Reshaping a minibinder against a DUF2383 protein

A phenylalanine sits on a helix of the target, a DUF2383 domain-containing protein from Uliginosibacterium, offering its aromatic ring in a site that also holds alanines, threonines, lysines and arginines. The starting design is a 68-residue minibinder with two helices joined by an acidic loop.

Target sequence: MSLRAEADLIKAVALTLQHAITTSEQFQGSNPALRKFADREIKKNRSRLLKLGKRVPENIPPVRQLAIAPDNEQSYVRAMLRNHARLLELIEHGSGLPLSADIKRTMEALSSNANAERTFLYTMEKS

Starting binder sequence: SSLERIRRAFRAFLAGIQRAYDDRFGDDDDDDDDFDDEEDDKAFQEAVEPLKQKFLRFLQEELRRLRA

Predicted complex (target, then binder):
């Protein structure tokens, strides 16, 4: 018996948000714009995880222990670009699923923000 | 040269995007409302679009000059 497709999506998204938090917590670079970005990522994704956590089975191990610590600004930017690409890929896959209205809205908001953040991250990578 | 003008325009485009982002998301110290991320994201995308169009029009004009 397979798990519901919506629950599997929520789990995968939550794990991706945990990875973004851990990566941002471990970022030790001094670039002020990236420091602000990382602090904001931590705050926003913790709030999102609280809301999503009510729907994720509690016995799923957190992914954050698997994050590779970024040791400079370019490593952090690339790690966050990979994270956001994974997130957008998951949401695109989920767009073909019969999602509840509140989860569909949540995924749309996450996608919108991930695209905005990718645009910013690309400018930091190209700088 | 044409290459140097293109490089300068691209750097201005990137700087414009970074300013638009910082204006809307730079930090949380002034905006502590329960934000709808989509509203802020839309405002950012709307600010980026004219910057993108300006850069693309510049590229089209440079290509036209190279053809002449």

Nothing here is measured in a laboratory: every structure and every outcome is a computed prediction. Each mutant is made from the parent, the best binder so far, and compared with it.

1. Problem: The binder changes Q to L at position 18 and D to L at position 22. On its first helix, Q18 hydrogen-bonds to target T123 and S127, while D22 grazes target K36. How does predicted binding shift, if at all? Solution: It shifts sharply downward, and the parent stays. The mutant cannot be placed reliably on the target. Leucine's inability to form glutamine's hydrogen bonds may contribute.

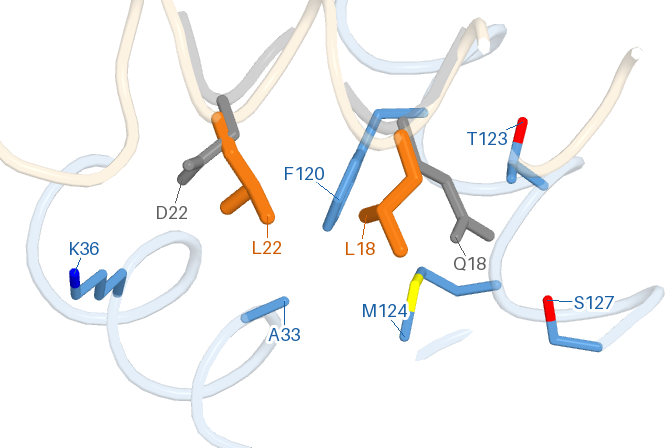
Q to L at position 18 and D to L at position 22, with old side chains gray, new ones orange, and target residues including K36, T123 and S127 blue. Here and below, any dashes link polar atoms that lie close in one sampled model; the text follows the consensus of the predictions, so the two can differ.

2. Problem: The mutations are Q to R at position 18 and E to I at position 38. Q18 bonds to target T123 and S127, and E38, on the second helix, rests against target A109 and S112. Is predicted affinity enhanced? Solution: Yes, enhanced, and both mutations carry forward. R18 keeps the bond to the target's T123 backbone and reaches F120, while I38 adds target E108. Better packing at either position could explain the gain.

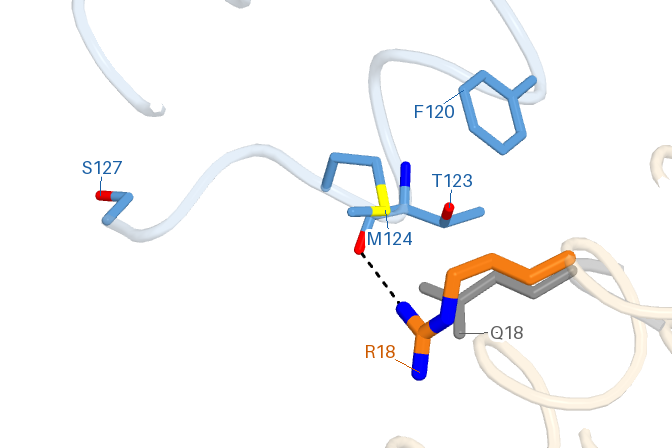
Q to R at position 18, beside target F120, T123, M124 and S127.

3. Problem: This mutant has D to E at position 22 and F to Y at position 25. In the parent, D22 forms a salt bridge with target K36, and F25 meets target R40 through packing and a backbone hydrogen bond. Is it predicted to bind more strongly or more weakly? Solution: More strongly, and it becomes the parent. E22 keeps the bridge and Y25 the packing, without the backbone bond. These contacts do not explain the gain.

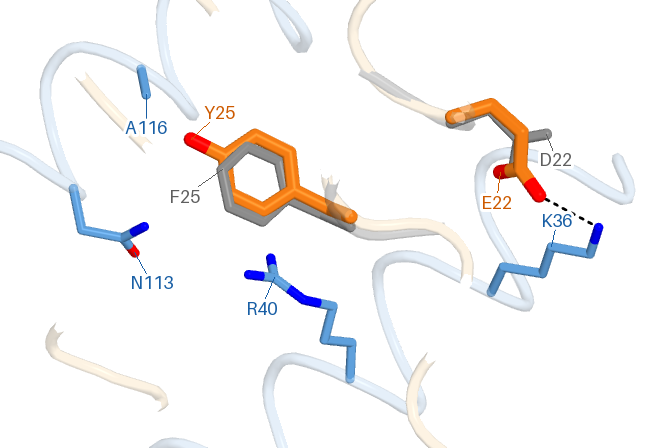
D to E at position 22 and F to Y at position 25, near target K36 and R40.

4. Problem: Binder L14 touches target T123, and R18 lies against target F120, T123 and M124. What is the predicted effect of L to R at position 14 with R to M at position 18? Solution: Negative, and strongly so. The parent stays. Both new side chains settle on target M124, and position 18 loses its bond to the T123 backbone. That loss may matter, since methionine's side chain cannot donate such a bond.

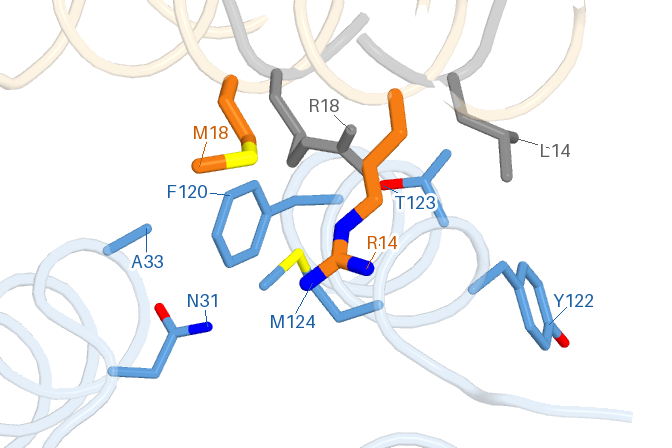
L to R at position 14 and R to M at position 18, near target F120, T123 and M124.

5. Problem: Neither D37 nor K52, on the binder's second helix, has a steady target contact. In what direction, if any, would D to L at position 37 with K to R at position 52 move predicted binding? Solution: Far downward, so neither is kept. L37 only brushes the target and R52 stays clear. Binder D36 loses its salt bridge to target R48, and binder F35 leaves target K43 and S47, suggesting an indirect cost.

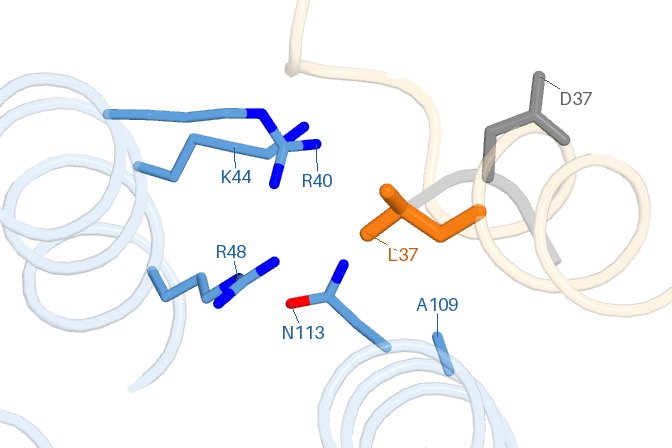
D to L at position 37, among target R40, K44, R48, A109 and N113.

6. Problem: The mutations are D to P at position 32, F to D at position 35 and D to A at position 41. Loop residue D32 has no steady partner, F35 lies against target K43, K44 and S47, and D41 hydrogen-bonds to target S112 and N113. How does predicted binding shift? Solution: It shifts upward, and all three carry forward. The binder repositions, with P32 meeting target K44 and K51, D35 pairing with target R105, and A41 resting on target S112. A stiffer loop, the new charge pair or alanine's compact fit could each help.

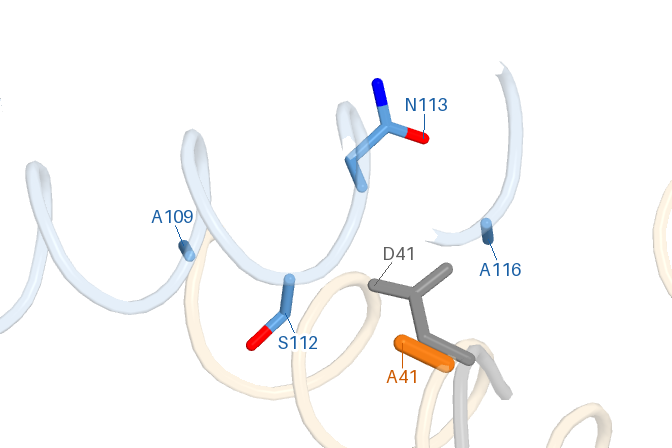
D to A at position 41, beside target A109, S112, N113 and A116.

7. Problem: Binder E22 and D35 now form salt bridges with target R40 and R105, respectively. Does E to D at position 22 with D to P at position 35 enhance predicted affinity? Solution: No, it is greatly diminished, and the parent stays. The shorter D22 pairs with target K36 instead, P35 has no steady partner, and binder D34 leaves target T106. Losing either original bridge may be responsible.

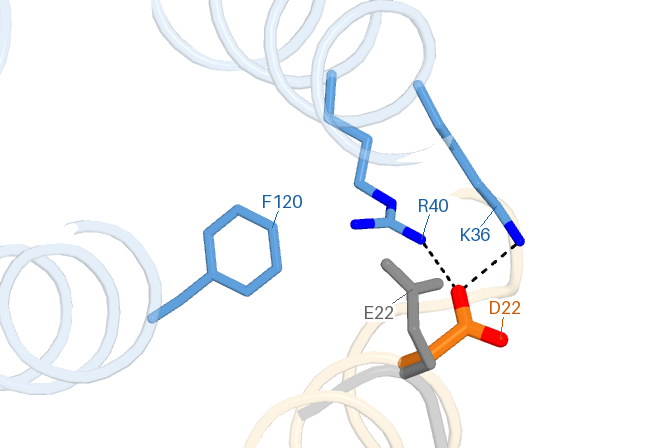
E to D at position 22, near target K36, R40 and F120.

8. Problem: This mutant has Y to E at position 21, D to N at position 35 and I to M at position 38. Y21 nestles against target F37, E117 and F120, D35 pairs with target R105, and I38 touches target R105, E108 and A109. Is modelled binding stronger or weaker? Solution: Much weaker, so the parent stays. E21 bridges to target R40 but leaves F37 and E117, while N35 and M38 largely release target R105. Losing the ring or the charge pair plausibly hurts.

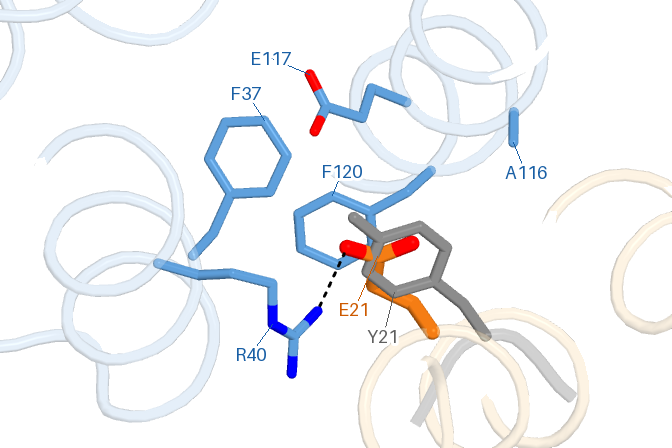
Y to E at position 21, among target F37, R40, E117 and F120.

9. Problem: Binder Y21 contacts target F37, E117 and F120, and binder F44 covers target A116 and T119. What is the predicted effect of Y to N at position 21 with F to V at position 44? Solution: Strongly negative, and neither is kept. N21 retains only target F120, and V44 makes no lasting contact. The smaller side chains probably cannot fill the space the rings occupy.

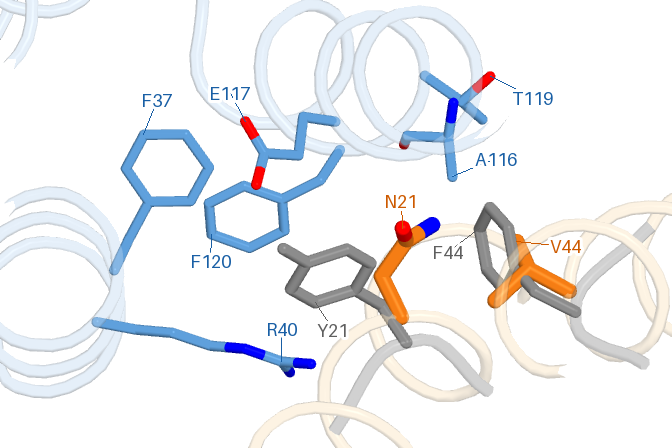
Y to N at position 21 and F to V at position 44, near target F37, A116, T119 and F120.

10. Problem: In the binder's loop, D29 has no steady partner and D33 grazes target K51. Which way would D to Y at position 29 with D to N at position 33 move predicted binding? Solution: It stays about level, and the parent remains. Y29 leans on target K43 and K44, while N33 still grazes K51. Extra packing from this loop position seems to add little.

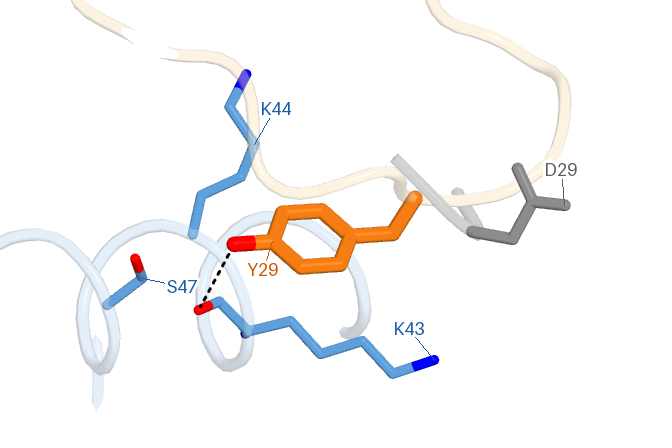
D to Y at position 29, beside target K43, K44 and S47.

11. Problem: Binder E22 pairs with target R40, and D34 hydrogen-bonds to target T106. How does predicted binding shift with E to A at position 22 and D to G at position 34? Solution: It shifts downward, and the parent stays. Both interactions vanish, as does the bridge from binder D35 to target R105. Alanine probably lacks reach, and glycine may loosen the start of the second helix.

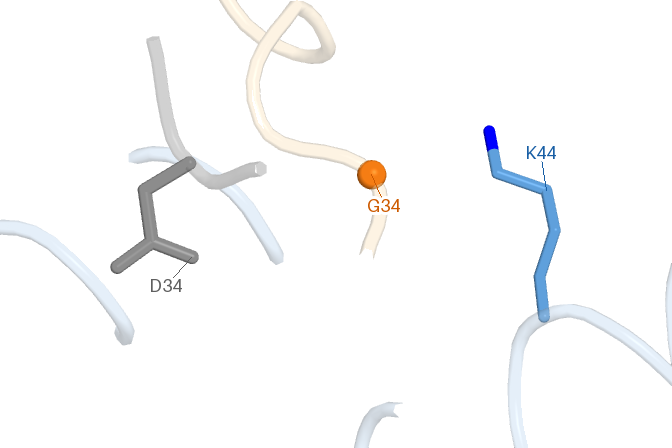
D to G at position 34, near target K44, with the old binder laid onto the new pose.

12. Problem: The mutations are Y to F at position 25 and D to L at position 37. Y25 contacts target R40 and A116, while D37 bridges to target R48 and touches A109. Is predicted affinity enhanced? Solution: No, comparable, so the parent stays. F25 keeps tyrosine's contacts, and L37 rests on target A109 and N113, perhaps offsetting the lost bridge. Leucine here also appears in mutant 5, whose drop may therefore reflect its different parent or its companion mutation.

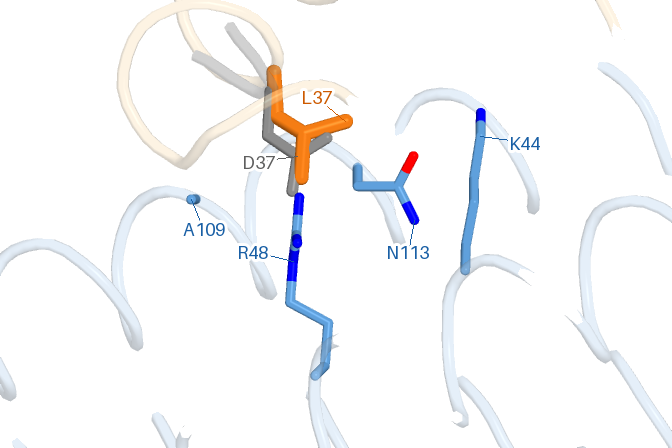
D to L at position 37, among target K44, R48, A109 and N113.

13. Problem: Binder Y21 sits against target F37, E117 and F120, and Y25 meets target R40 and A116. With Y to F at position 21 and Y to F at position 25, is predicted binding stronger or weaker? Solution: Neither, about on par, and the parent remains. Both rings keep their contacts, and F21 adds target A116. The hydroxyl groups appear dispensable.

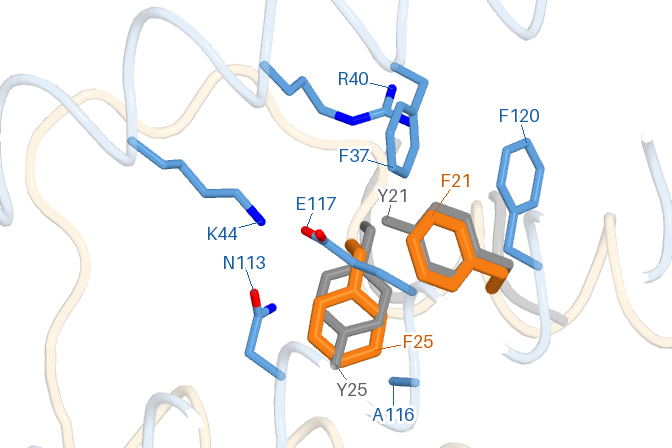
Y to F at positions 21 and 25, near target F37, R40, A116 and F120.

14. Problem: Binder D34 bonds to target T106, and D35 pairs with target R105. What is the predicted effect of D to Y at position 34 with D to W at position 35? Solution: Negative, and neither is kept. Y34 finds no steady partner, and W35 lies against target K43 and K44 instead. Bulky rings seem a poor exchange for these polar interactions.

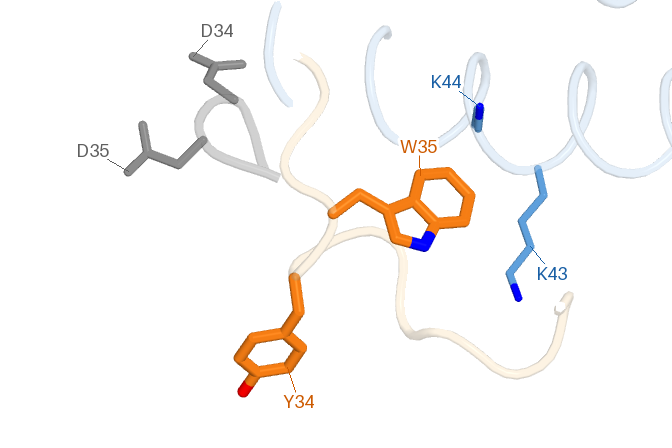
D to Y at position 34 and D to W at position 35, near target K43 and K44, with the old binder laid onto the new pose.

15. Problem: This mutant has Y to N at position 21, D to S at position 34 and D to S at position 35. Y21 touches target F37, E117 and F120, and the aspartates engage target T106 and R105. Which way does predicted binding move? Solution: Far downward, so the parent stays. The binder repositions, N21 keeps only target F120, and the serines make almost no contact. Losses on both helices probably contribute.

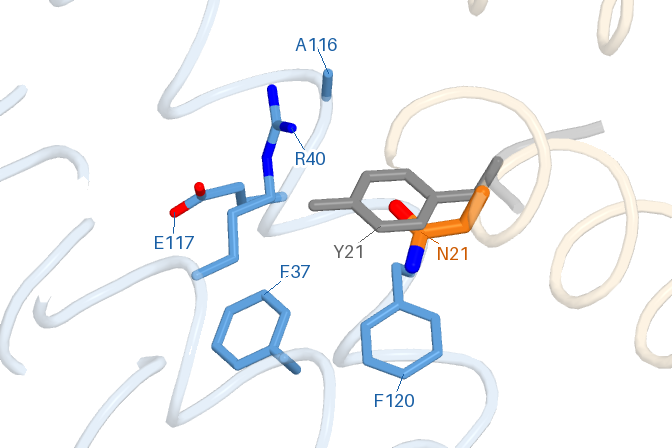
Y to N at position 21, among target F37, E117 and F120.

16. Problem: Binder L14 rests on target T123 and K126, and E22 pairs with target R40. How does predicted binding shift with L to Q at position 14 and E to M at position 22? Solution: It hardly shifts, and the parent remains. Q14 keeps target T123, while M22 trades the salt bridge for packing against target A33 and F120. Length may matter more than charge at position 22.

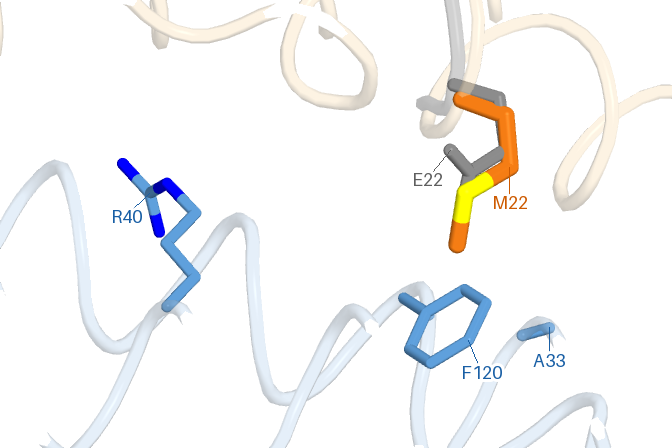
E to M at position 22, beside target A33, R40 and F120.

17. Problem: Binder Y21 contacts target F37, E117 and F120, and D37 bridges to target R48. Does Y to M at position 21 with D to N at position 37 enhance predicted affinity? Solution: No, it is greatly diminished, and the parent stays. No dependable model of the complex emerges. Since mutant 12 tolerates losing the charge at position 37, the missing ring is the likelier cause.

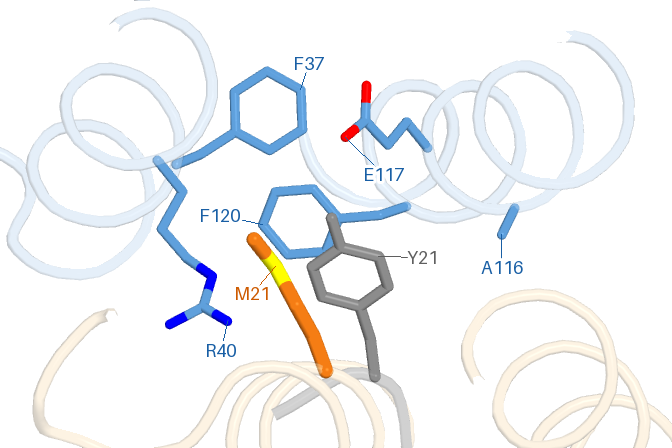
Y to M at position 21, near target F37, E117 and F120.

18. Problem: The mutations are Y to I at position 21 and E to D at position 22. Y21 lies against target F37, E117 and F120, and E22 pairs with target R40. Is predicted binding stronger or weaker? Solution: Much weaker, and neither is kept. The binder's placement is too uncertain to read contacts, but the result fits a need for a ring at 21, reach at 22, or both.

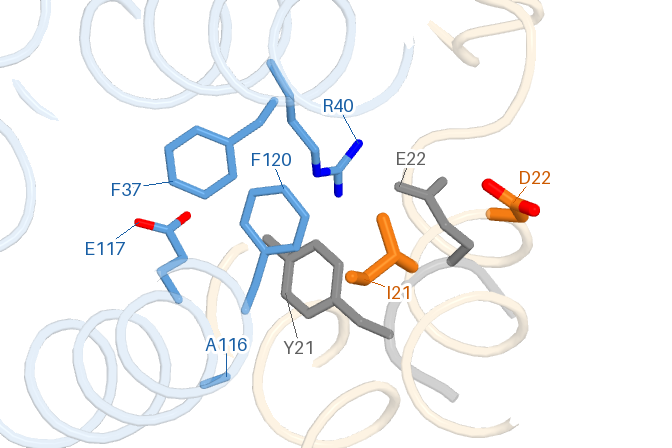
Y to I at position 21 and E to D at position 22, near target F37, R40 and F120.

The best design overall is mutant 6, which carries R18, E22, Y25, P32, D35, I38 and A41. Its interface is modelled with confidence, and it is predicted to bind far better than the start.

Final binder sequence: SSLERIRRAFRAFLAGIRRAYEDRYGDDDDDPDDDDDIEDAKAFQEAVEPLKQKFLRFLQEELRRLRA

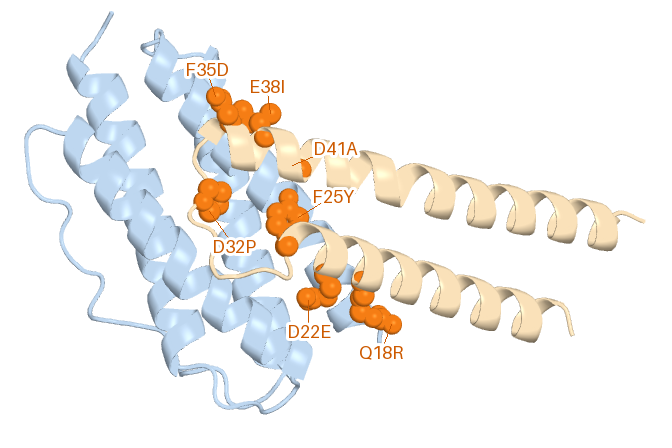
The final complex, with the target pale blue, the binder pale orange, and side chains that differ from the start as orange spheres.

On the binder's first helix, the predictions favor an aromatic ring at position 21, against target F37 and F120. Tyrosine and phenylalanine both serve, as they do at position 25. Every mutant lacking the ring at 21 fares far worse, although each carries other mutations too. The predictions also favor a hydrogen-bond donor such as arginine at 18, facing the target's T123 backbone, and a long side chain, glutamate or methionine, at 22.

Along the loop and second helix, the favored combination has proline at 32, aspartates at 34 and 35 for target T106 and R105, and nonpolar I38, A41 and F44 along the target helix bearing A109, S112 and A116. Their individual contributions remain unseparated. Positions 14, 29, 33 and 37 tolerate some change. The predictions argue against removing the ring at 21, making 18 nonpolar, shortening 22, or replacing the aspartates at 34 and 35.